Shaping a nanobody against the protease Prp

The target is Prp, the ribosomal processing cysteine protease of Mycoplasma genitalium. The site spans helical segments, a strand and neighboring loops, and mixes hydrophobic side chains with several acidic ones.

Target sequence: MIKINISQNFLVAKGHALFAEKGKDIVCAAISGIIFGGVAWFEPDKIEFTENKLVPSIALKLIDPTPNVAVAFSVITVQLKAIANSYPNHIVINEESYE

Starting nanobody: EVQLVESGGGLVQAGGSLRLFCAASGFTFSDYAMAWLRQAPGKRREWVADIYSDGFTRYADSVKDRFTISRDNAKNTVSLQMNSLKPEDTAIYFCARARYPSFLGGVYSLSSYDYWGQGTQVTVSS

Predicted complex (target, then binder):
């Protein structure tokens, strides 16, 4: 089970699916490709990006985002939601209200 | 042990050019991404450009087409050619190194930089 928490300017993804099935490997590859591929677009001083390989987890935080940065973030979150919709037993997305 | 020493800063008129150098020692230079960052008084440290070990380069929008980053793995140096300088380019410029800390080997945030030089002052007068 991969848990993803999304807010307006913040994204955290945690864990592996505890069930190491073939579909899990495909799902992990899709999520990783979306997150790391998308994060590479940002200028490094416009975000905070943290990896913890022991949990495992990643966290992405936008720093005072401009409209373009906010749009790029929304492309990432739209893609994550599409994958989660296809694998509802492997991925949970929680969206939090900003404030 | 790890040392990054910047040079080439100075005072230059707007529209002028400078070339910065960073001499690296104490590590296997060709294994690391290298970057230039800058900090103006009262502002956060700003990412300017980086160059990956395979030669791939990226530039901040604010310096794109005016600045060129390059590296010489034989001499363990990274350089920044700065053309068409503007007063807003005035800052202390730092050389920094990063390991590829992700699954895909990218440099994504300022926390990726584990060593920094002391910096070199660039002042652009109007």
């Amino acid at each position: 089970m991969i848990k993803i928490n999304i807010s307006q300017n913040f994204l955290v993804a945690k864990g592996h699916a505890l069930f190491a099935e073939k579909g899990k490997d495909i799902v992990c590859a899709a999520i990783s490709g979306i997150i790391f591929g998308g994060v590479a677009w940002f200028e490094p001083d416009k975000i905070e990006f943290t990896e913890n390989k022991l949990v495992p987890s990643i966290a992405l935080k936008l720093i005072d985002p401009t409209p373009n940065v906010a749009v790029a973030f929304s492309v990432i979150t739209v893609q994550l939601k599409a994958i989660a919709n296809s694998y509802p037993n492997h991925i949970v997305i929680n969206e939090e209200s900003y404030e | 042990e790890v040392q990054l020493v910047e040079s080439g800063g100075g005072l230059v008129q707007a529209g002028g050019s400078l070339r910065l150098f960073c001499a690296a020692s104490g590590f296997t230079f060709s294994d690391y991404a290298m970057a230039w960052l800058r900090q103006a008084p009262g502002k956060r440290r700003e990412w300017v450009a980086d160059i990956y070990s395979d030669g791939f380069t990226r530039y901040a929008d604010s310096v794109k087409d005016r600045f060129t980053i390059s590296r010489d793995n034989a001499k363990n140096t990274v350089s920044l050619q700065m053309n068409s300088l503007k007063p807003e380019d005035t800052a202390i410029y730092f050389c920094a190194r990063a390991r590829y800390p992700s699954f895909l080997g990218g440099v994504y945030s300022l926390s990726s930089y584990d060593y920094w030089g002391q910096g070199t002052q660039v002042t652009v007068s109007s």

Nothing here rests on binding measurements; every structure and outcome is a prediction. Residues are numbered sequentially along each chain, without an antibody numbering scheme.

The nanobody starts out leaning on its third binding loop, CDR3. Its Ser102, Phe103, Leu104 and Tyr108 gather around target Phe36, while its Leu110 and framework Trp47 rest against target Pro44 and Asp45. Binder Arg44 forms a salt bridge with target Asp64. Each new design is built from, and compared with, the best so far, called the working design.

Combining F103I, V107L and Y108L yields a binder predicted to grip the target far less firmly. Binder Phe103 and Tyr108 originally share target Phe36, with the tyrosine also reaching target Val39, Ala40 and Phe49, while binder Val107 only grazes target Pro44. Removing both rings may leave this hydrophobic patch poorly covered, but the variant cannot be placed reliably and no single mutation can be blamed.

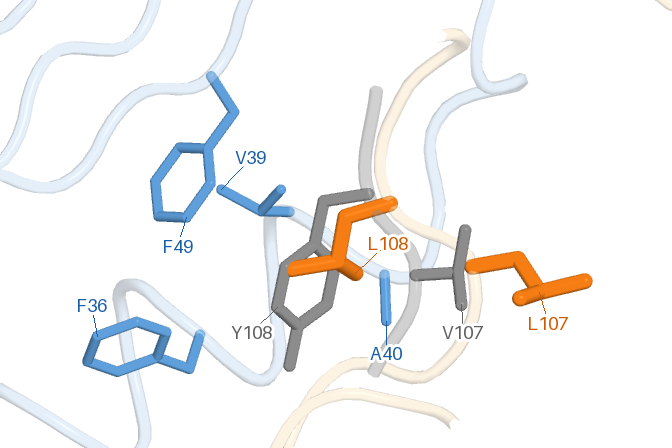
Y108L and V107L near target Phe36, Val39, Ala40 and Phe49, with old side chains in gray, new ones in orange and target residues in blue. Throughout, dashed lines are the polar contacts of just the one model drawn; the discussion ignores those that don't recur across predictions.

The trio R58W, F103W and S111W greatly weakens predicted binding. It replaces binder Arg58, which hydrogen bonds to the backbone of target Ala40, along with the ring on target Phe36 and a serine skimming target Phe49. Three tryptophans may be too bulky here, though there is no dependable model of the complex to confirm it.

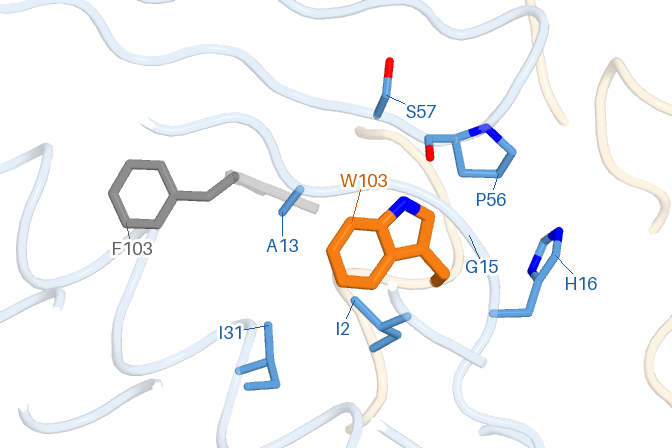
F103W, with the old binder overlaid on the new pose, among target residues including Ile2, His16 and Ile31.

For the P101R and L110R variant, the computed affinity declines. Binder Leu110 lies against target Pro44 and Asp45 and shares a backbone hydrogen bond with that proline. Arginine trades these contacts for a salt bridge to Asp45, while binder Arg101 finds no lasting partner. Despite new contacts near target Ala40, binder Trp47 loses target Asp45 and the salt bridge to target Asp64 breaks. The new charge pair seems a poor substitute for a close fit.

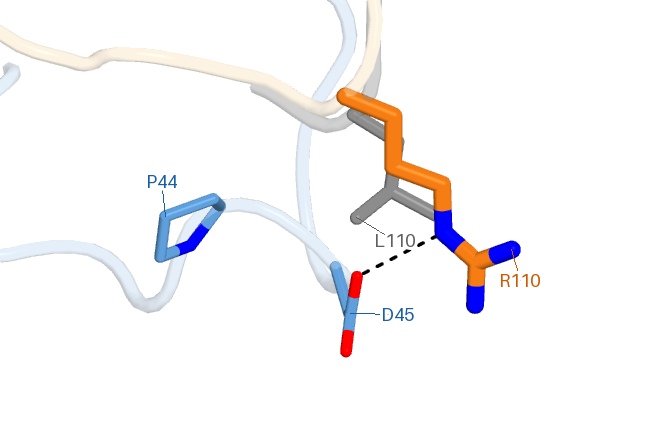
L110R beside target Pro44 and Asp45.

If S102T is introduced, the prediction is essentially no change in binding. The serine touches target Phe36 and makes a backbone hydrogen bond with target Glu51, whereas threonine only brushes Glu51. Binder Phe103 gains contact with target Phe19, which may offset the loss. The starting sequence remains the working design.

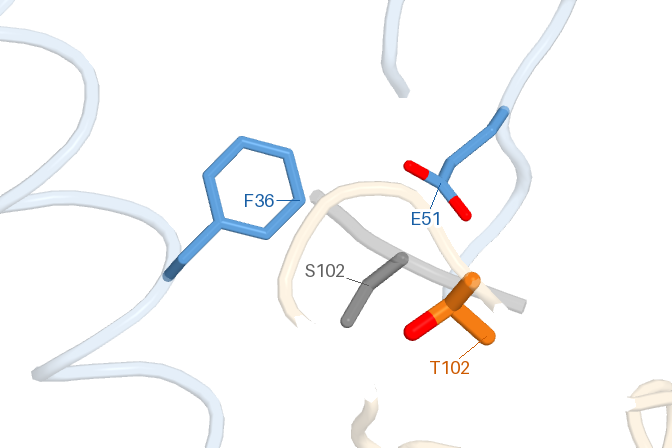
S102T with target Phe36 and Glu51.

When it comes to S102R, L104T and S111L, modelled binding gets worse. Two binder residues touching target Phe36 change, one becoming long and charged and the other more polar, and the serine near target Phe49 grows. Poorer packing around Phe36 is plausible, but the new arrangement is too uncertain to tell.

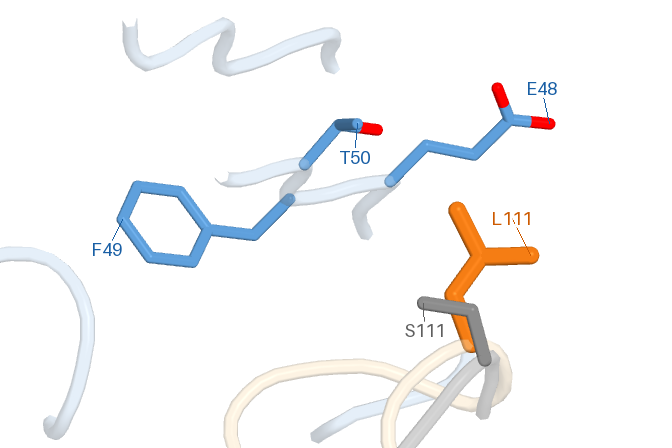
S111L alongside target Glu48, Phe49 and Thr50.

Pairing P101S with S102T yields a binder expected to hold the target more firmly. Binder Pro101 makes only glancing contact with target Glu51 and Lys53, while serine hydrogen bonds to Glu51. Binder Thr102 settles against target Lys53 and binder Phe103 reaches target Phe19, although binder Tyr108 leaves target Phe36. Since S102T alone is neutral, P101S appears to make the difference, perhaps because serine frees the backbone and can donate hydrogen bonds as proline cannot. Both mutations enter the working design.

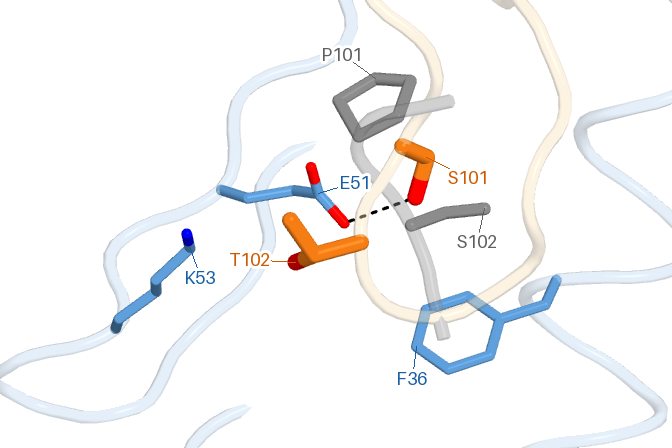
P101S and S102T near target Phe36, Glu51 and Lys53.

Adding Y100L and G106R has no appreciable effect on predicted binding. Neither position holds a steady target contact before or after. Elsewhere, new hydrogen bonds to target Lys53 and Phe36 may balance lost contacts with target Asp64 and Phe19. The working design is unchanged.

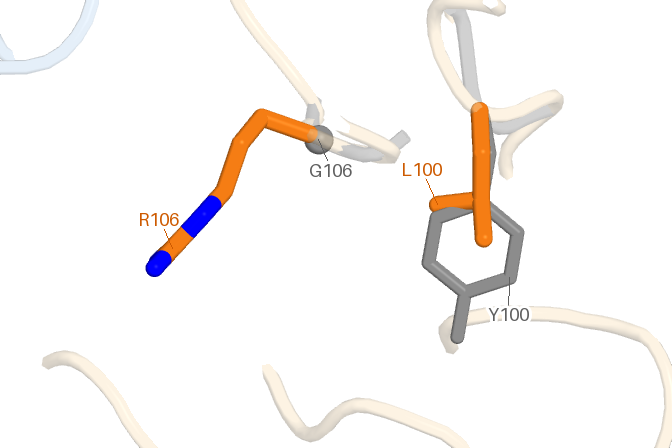
Y100L and G106R, with no target residue close enough to draw.

For the variant combining Y100L, G106R and S112D, the predicted affinity improves. Binder Arg106 just grazes target Ala40, and positions 100 and 112 have no steady partner on the target before or after. Comparison with the previous design points to S112D, at least alongside the other two, but the contacts do not explain the gain. All three are carried forward.

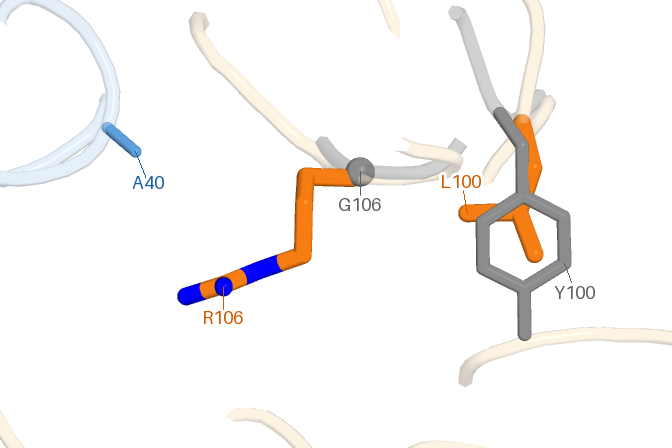
G106R and Y100L, shown with target Ala40.

If A33V is introduced, the computed verdict is about the same binding. Neither alanine nor valine at this CDR1 position engages the target. Binder Arg44 picks up target Ile63 and binder Phe103 picks up target His16, without evident benefit, so alanine stays.

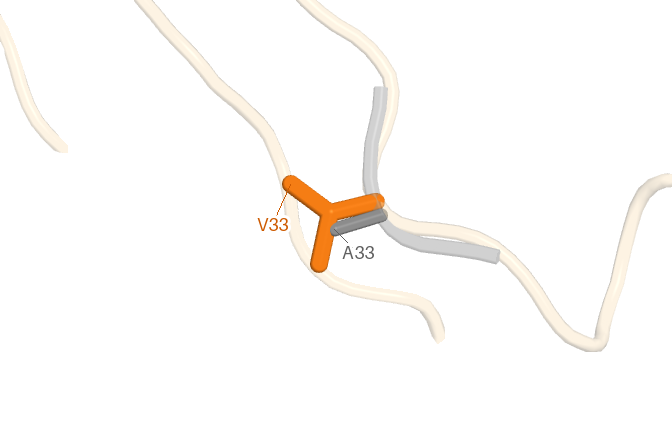
A33V, with no target residue within drawing range.

With V107F, predicted binding gets worse. The larger ring skims target Pro44 just as valine does, while the binder loses its salt bridge to target Asp64, a backbone hydrogen bond to target Asp45 and the contact between its Leu104 and target Phe36. The extra bulk may shift the binder without adding useful packing.

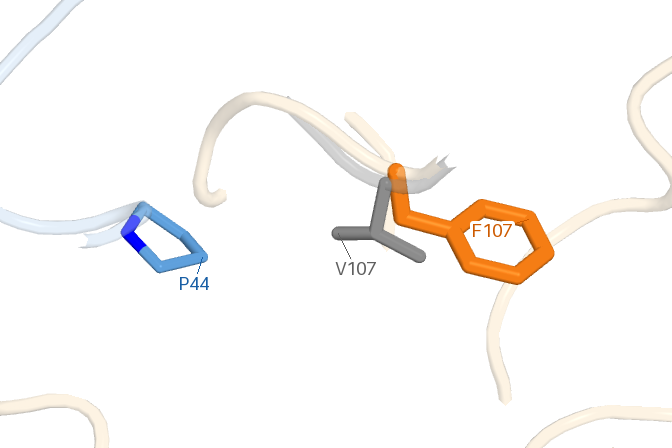
V107F next to target Pro44.

Y108L alone yields a binder predicted to grip slightly less firmly. In the current working design, binder Tyr108 covers target Phe36, Val39, Ala40 and Phe49 and hydrogen bonds to the Phe36 backbone. Of these, leucine keeps only Val39 and Phe49. It seems to preserve the central hydrophobic contact while lacking tyrosine's reach and hydroxyl group, and it is not kept.

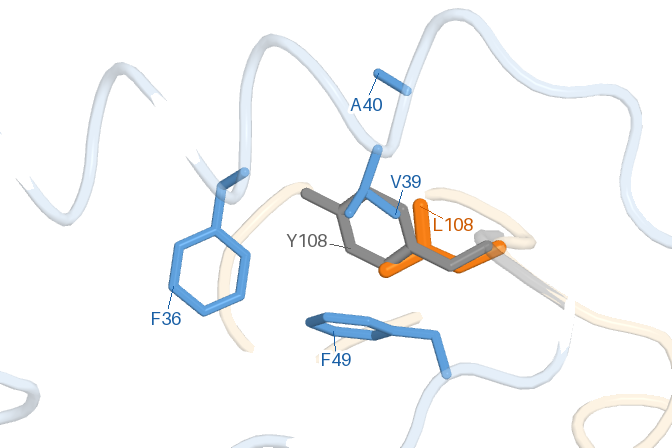
Y108L against target Phe36, Val39, Ala40 and Phe49.

R99E slightly improves modelled binding. Neither side chain makes steady contact with the target, but nearby binder Ser101 and Phe103 gain backbone hydrogen bonds with target Lys53 and Glu51, respectively. The charge reversal may act indirectly, by adjusting how the loop sits. It joins the working design.

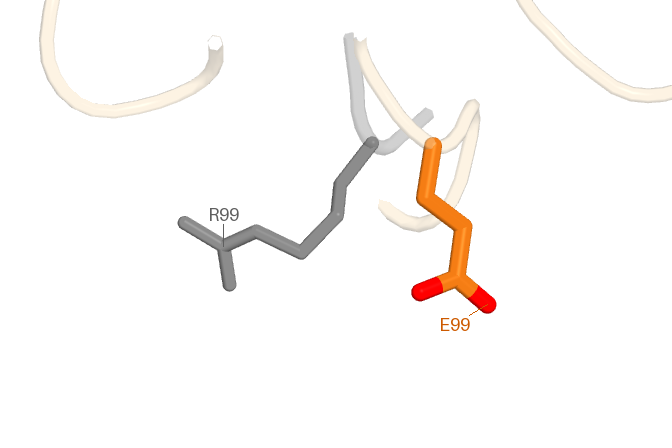
R99E, with no target residue near enough to show.

For the T102H, L104E and Y108V variant, the expected affinity holds steady. Where threonine makes only light contact, binder His102 presses against target Phe49 and Glu51 and hydrogen bonds to the latter. However, binder Glu104 gives up leucine's contact with target Phe36, binder Val108 loses target Ala40, and the newly gained backbone hydrogen bonds disappear. Gains and losses may cancel, and none of the three is adopted.

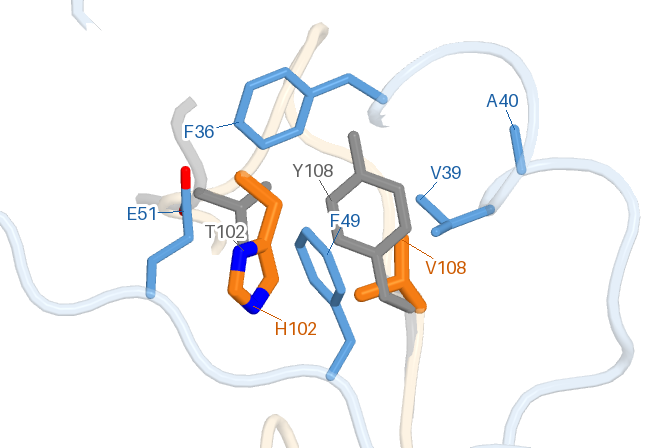
Y108V and T102H with target Phe36, Val39, Ala40, Phe49 and Glu51.

If S109I and L110V are introduced, the prediction is severely impaired binding. Binder Ser109 normally lies along target Ile47 and Glu48, next to the backbone hydrogen bond between binder Leu110 and target Pro44. Both replacements branch close to the backbone and might crowd this snug stretch, but no trustworthy pose emerges and their effects cannot be separated.

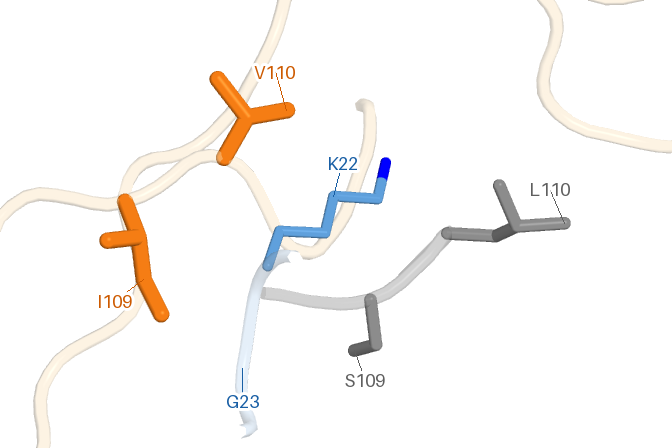
S109I and L110V, with the old binder overlaid on the new pose, near target Lys22 and Gly23.

As for S101P, which restores the original proline, computed binding gets worse. The serine's backbone hydrogen bond with target Lys53 disappears, and proline makes no lasting contact in its place. Binder Phe103 also loses target Phe19 and Glu51, and new contacts from binder Thr102 apparently fail to compensate. This supports the idea that proline restricts a useful loop shape.

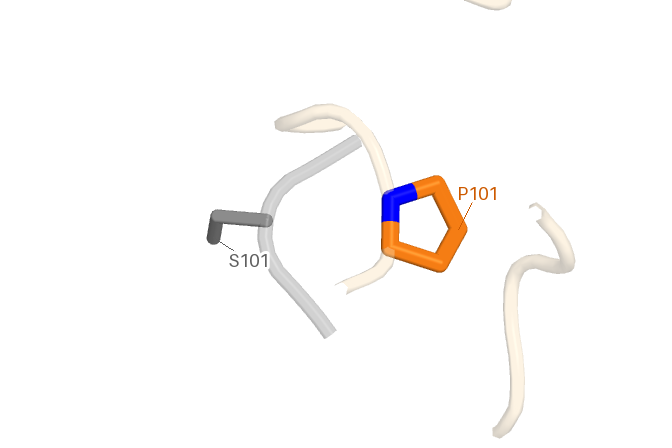
S101P, with no target residue close enough to include.

Together, R58F and Y108V yield a binder predicted to hold on far less firmly. Binder Arg58 lightly touches target Ala40, Phe42 and Pro44, while phenylalanine finds no steady contact. Binder Val108 keeps target Val39 and Phe49 but loses Ala40, and the loop's backbone hydrogen bonds with target Glu51 and Lys53 go too. Y108V is tolerated in an earlier combination, which casts suspicion on R58F, though His102 may have compensated there.

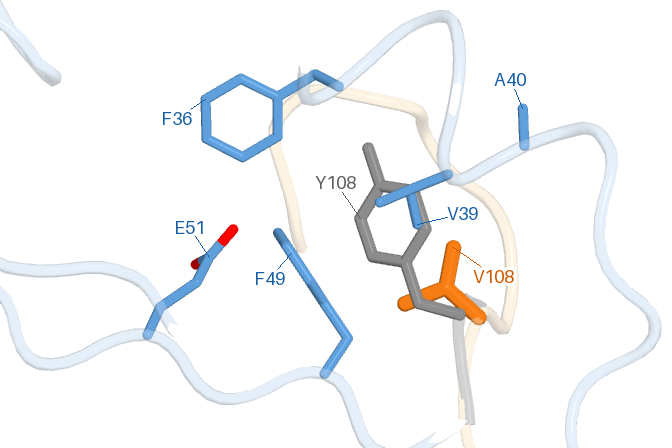
Y108V near target Phe36, Val39, Ala40, Phe49 and Glu51.

L110R by itself sharply weakens predicted binding. The variant has no reliable placement, so its new contacts are unknown. Leucine's fit against target Pro44 and Asp45 probably supports the backbone hydrogen bond there, in a way that a long, charged side chain cannot.

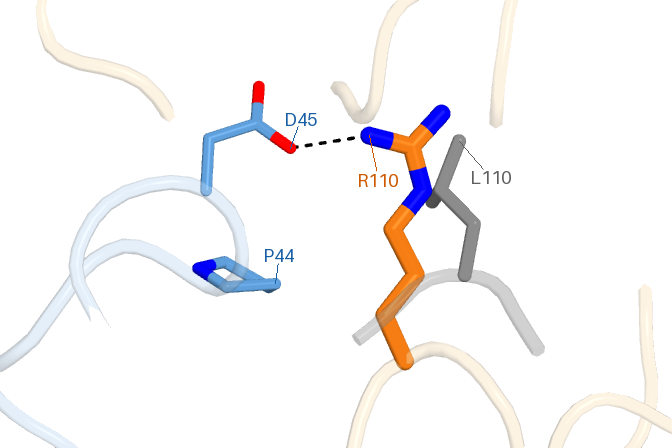
L110R, with the old binder overlaid on the new pose, beside target Pro44 and Asp45.

The best design overall carries R99E, Y100L, P101S, S102T, G106R and S112D. It is predicted to bind far better than the start, with moderate confidence in the modelled interface.

Final nanobody: EVQLVESGGGLVQAGGSLRLFCAASGFTFSDYAMAWLRQAPGKRREWVADIYSDGFTRYADSVKDRFTISRDNAKNTVSLQMNSLKPEDTAIYFCARAELSTFLGRVYSLSDYDYWGQGTQVTVSS

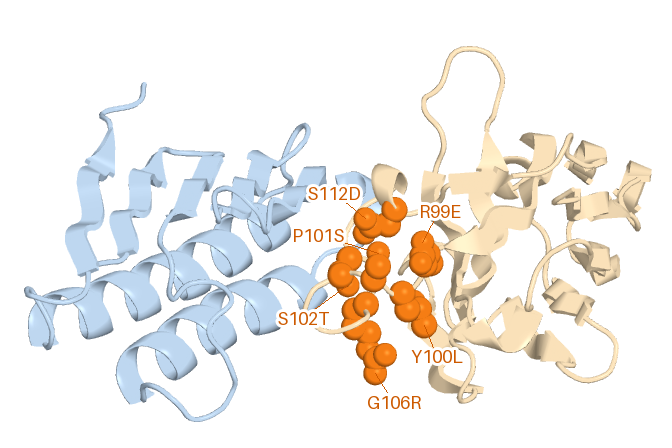
The final complex, with the target in pale blue, the binder in pale orange and side chains that differ from the start as orange spheres.

The predictions favor a binder that keeps hydrophobic side chains on Prp's hydrophobic patch: binder Phe103 on target Phe19 and Phe36, binder Leu104 on Phe36, and binder Tyr108 across target Val39, Ala40 and Phe49. Position 108 has some latitude, since leucine costs little. Binder position 110 favors leucine against target Pro44 and Asp45, with a small serine retained beside it. The framework completes the interface, with binder Trp47 over target Glu43 to Asp45 and binder Arg44 paired with target Asp64.

Near target Glu51 and Lys53, the predictions favor a loop able to make backbone hydrogen bonds, with serine in place of proline at binder position 101. Acidic residues at binder positions 99 and 112 also appear helpful, despite making no steady target contact. The predictions argue against a bulky ring at binder position 107, the combinations that put an aromatic residue at 58, and arginine at 110, however inviting the target's nearby aspartate looks.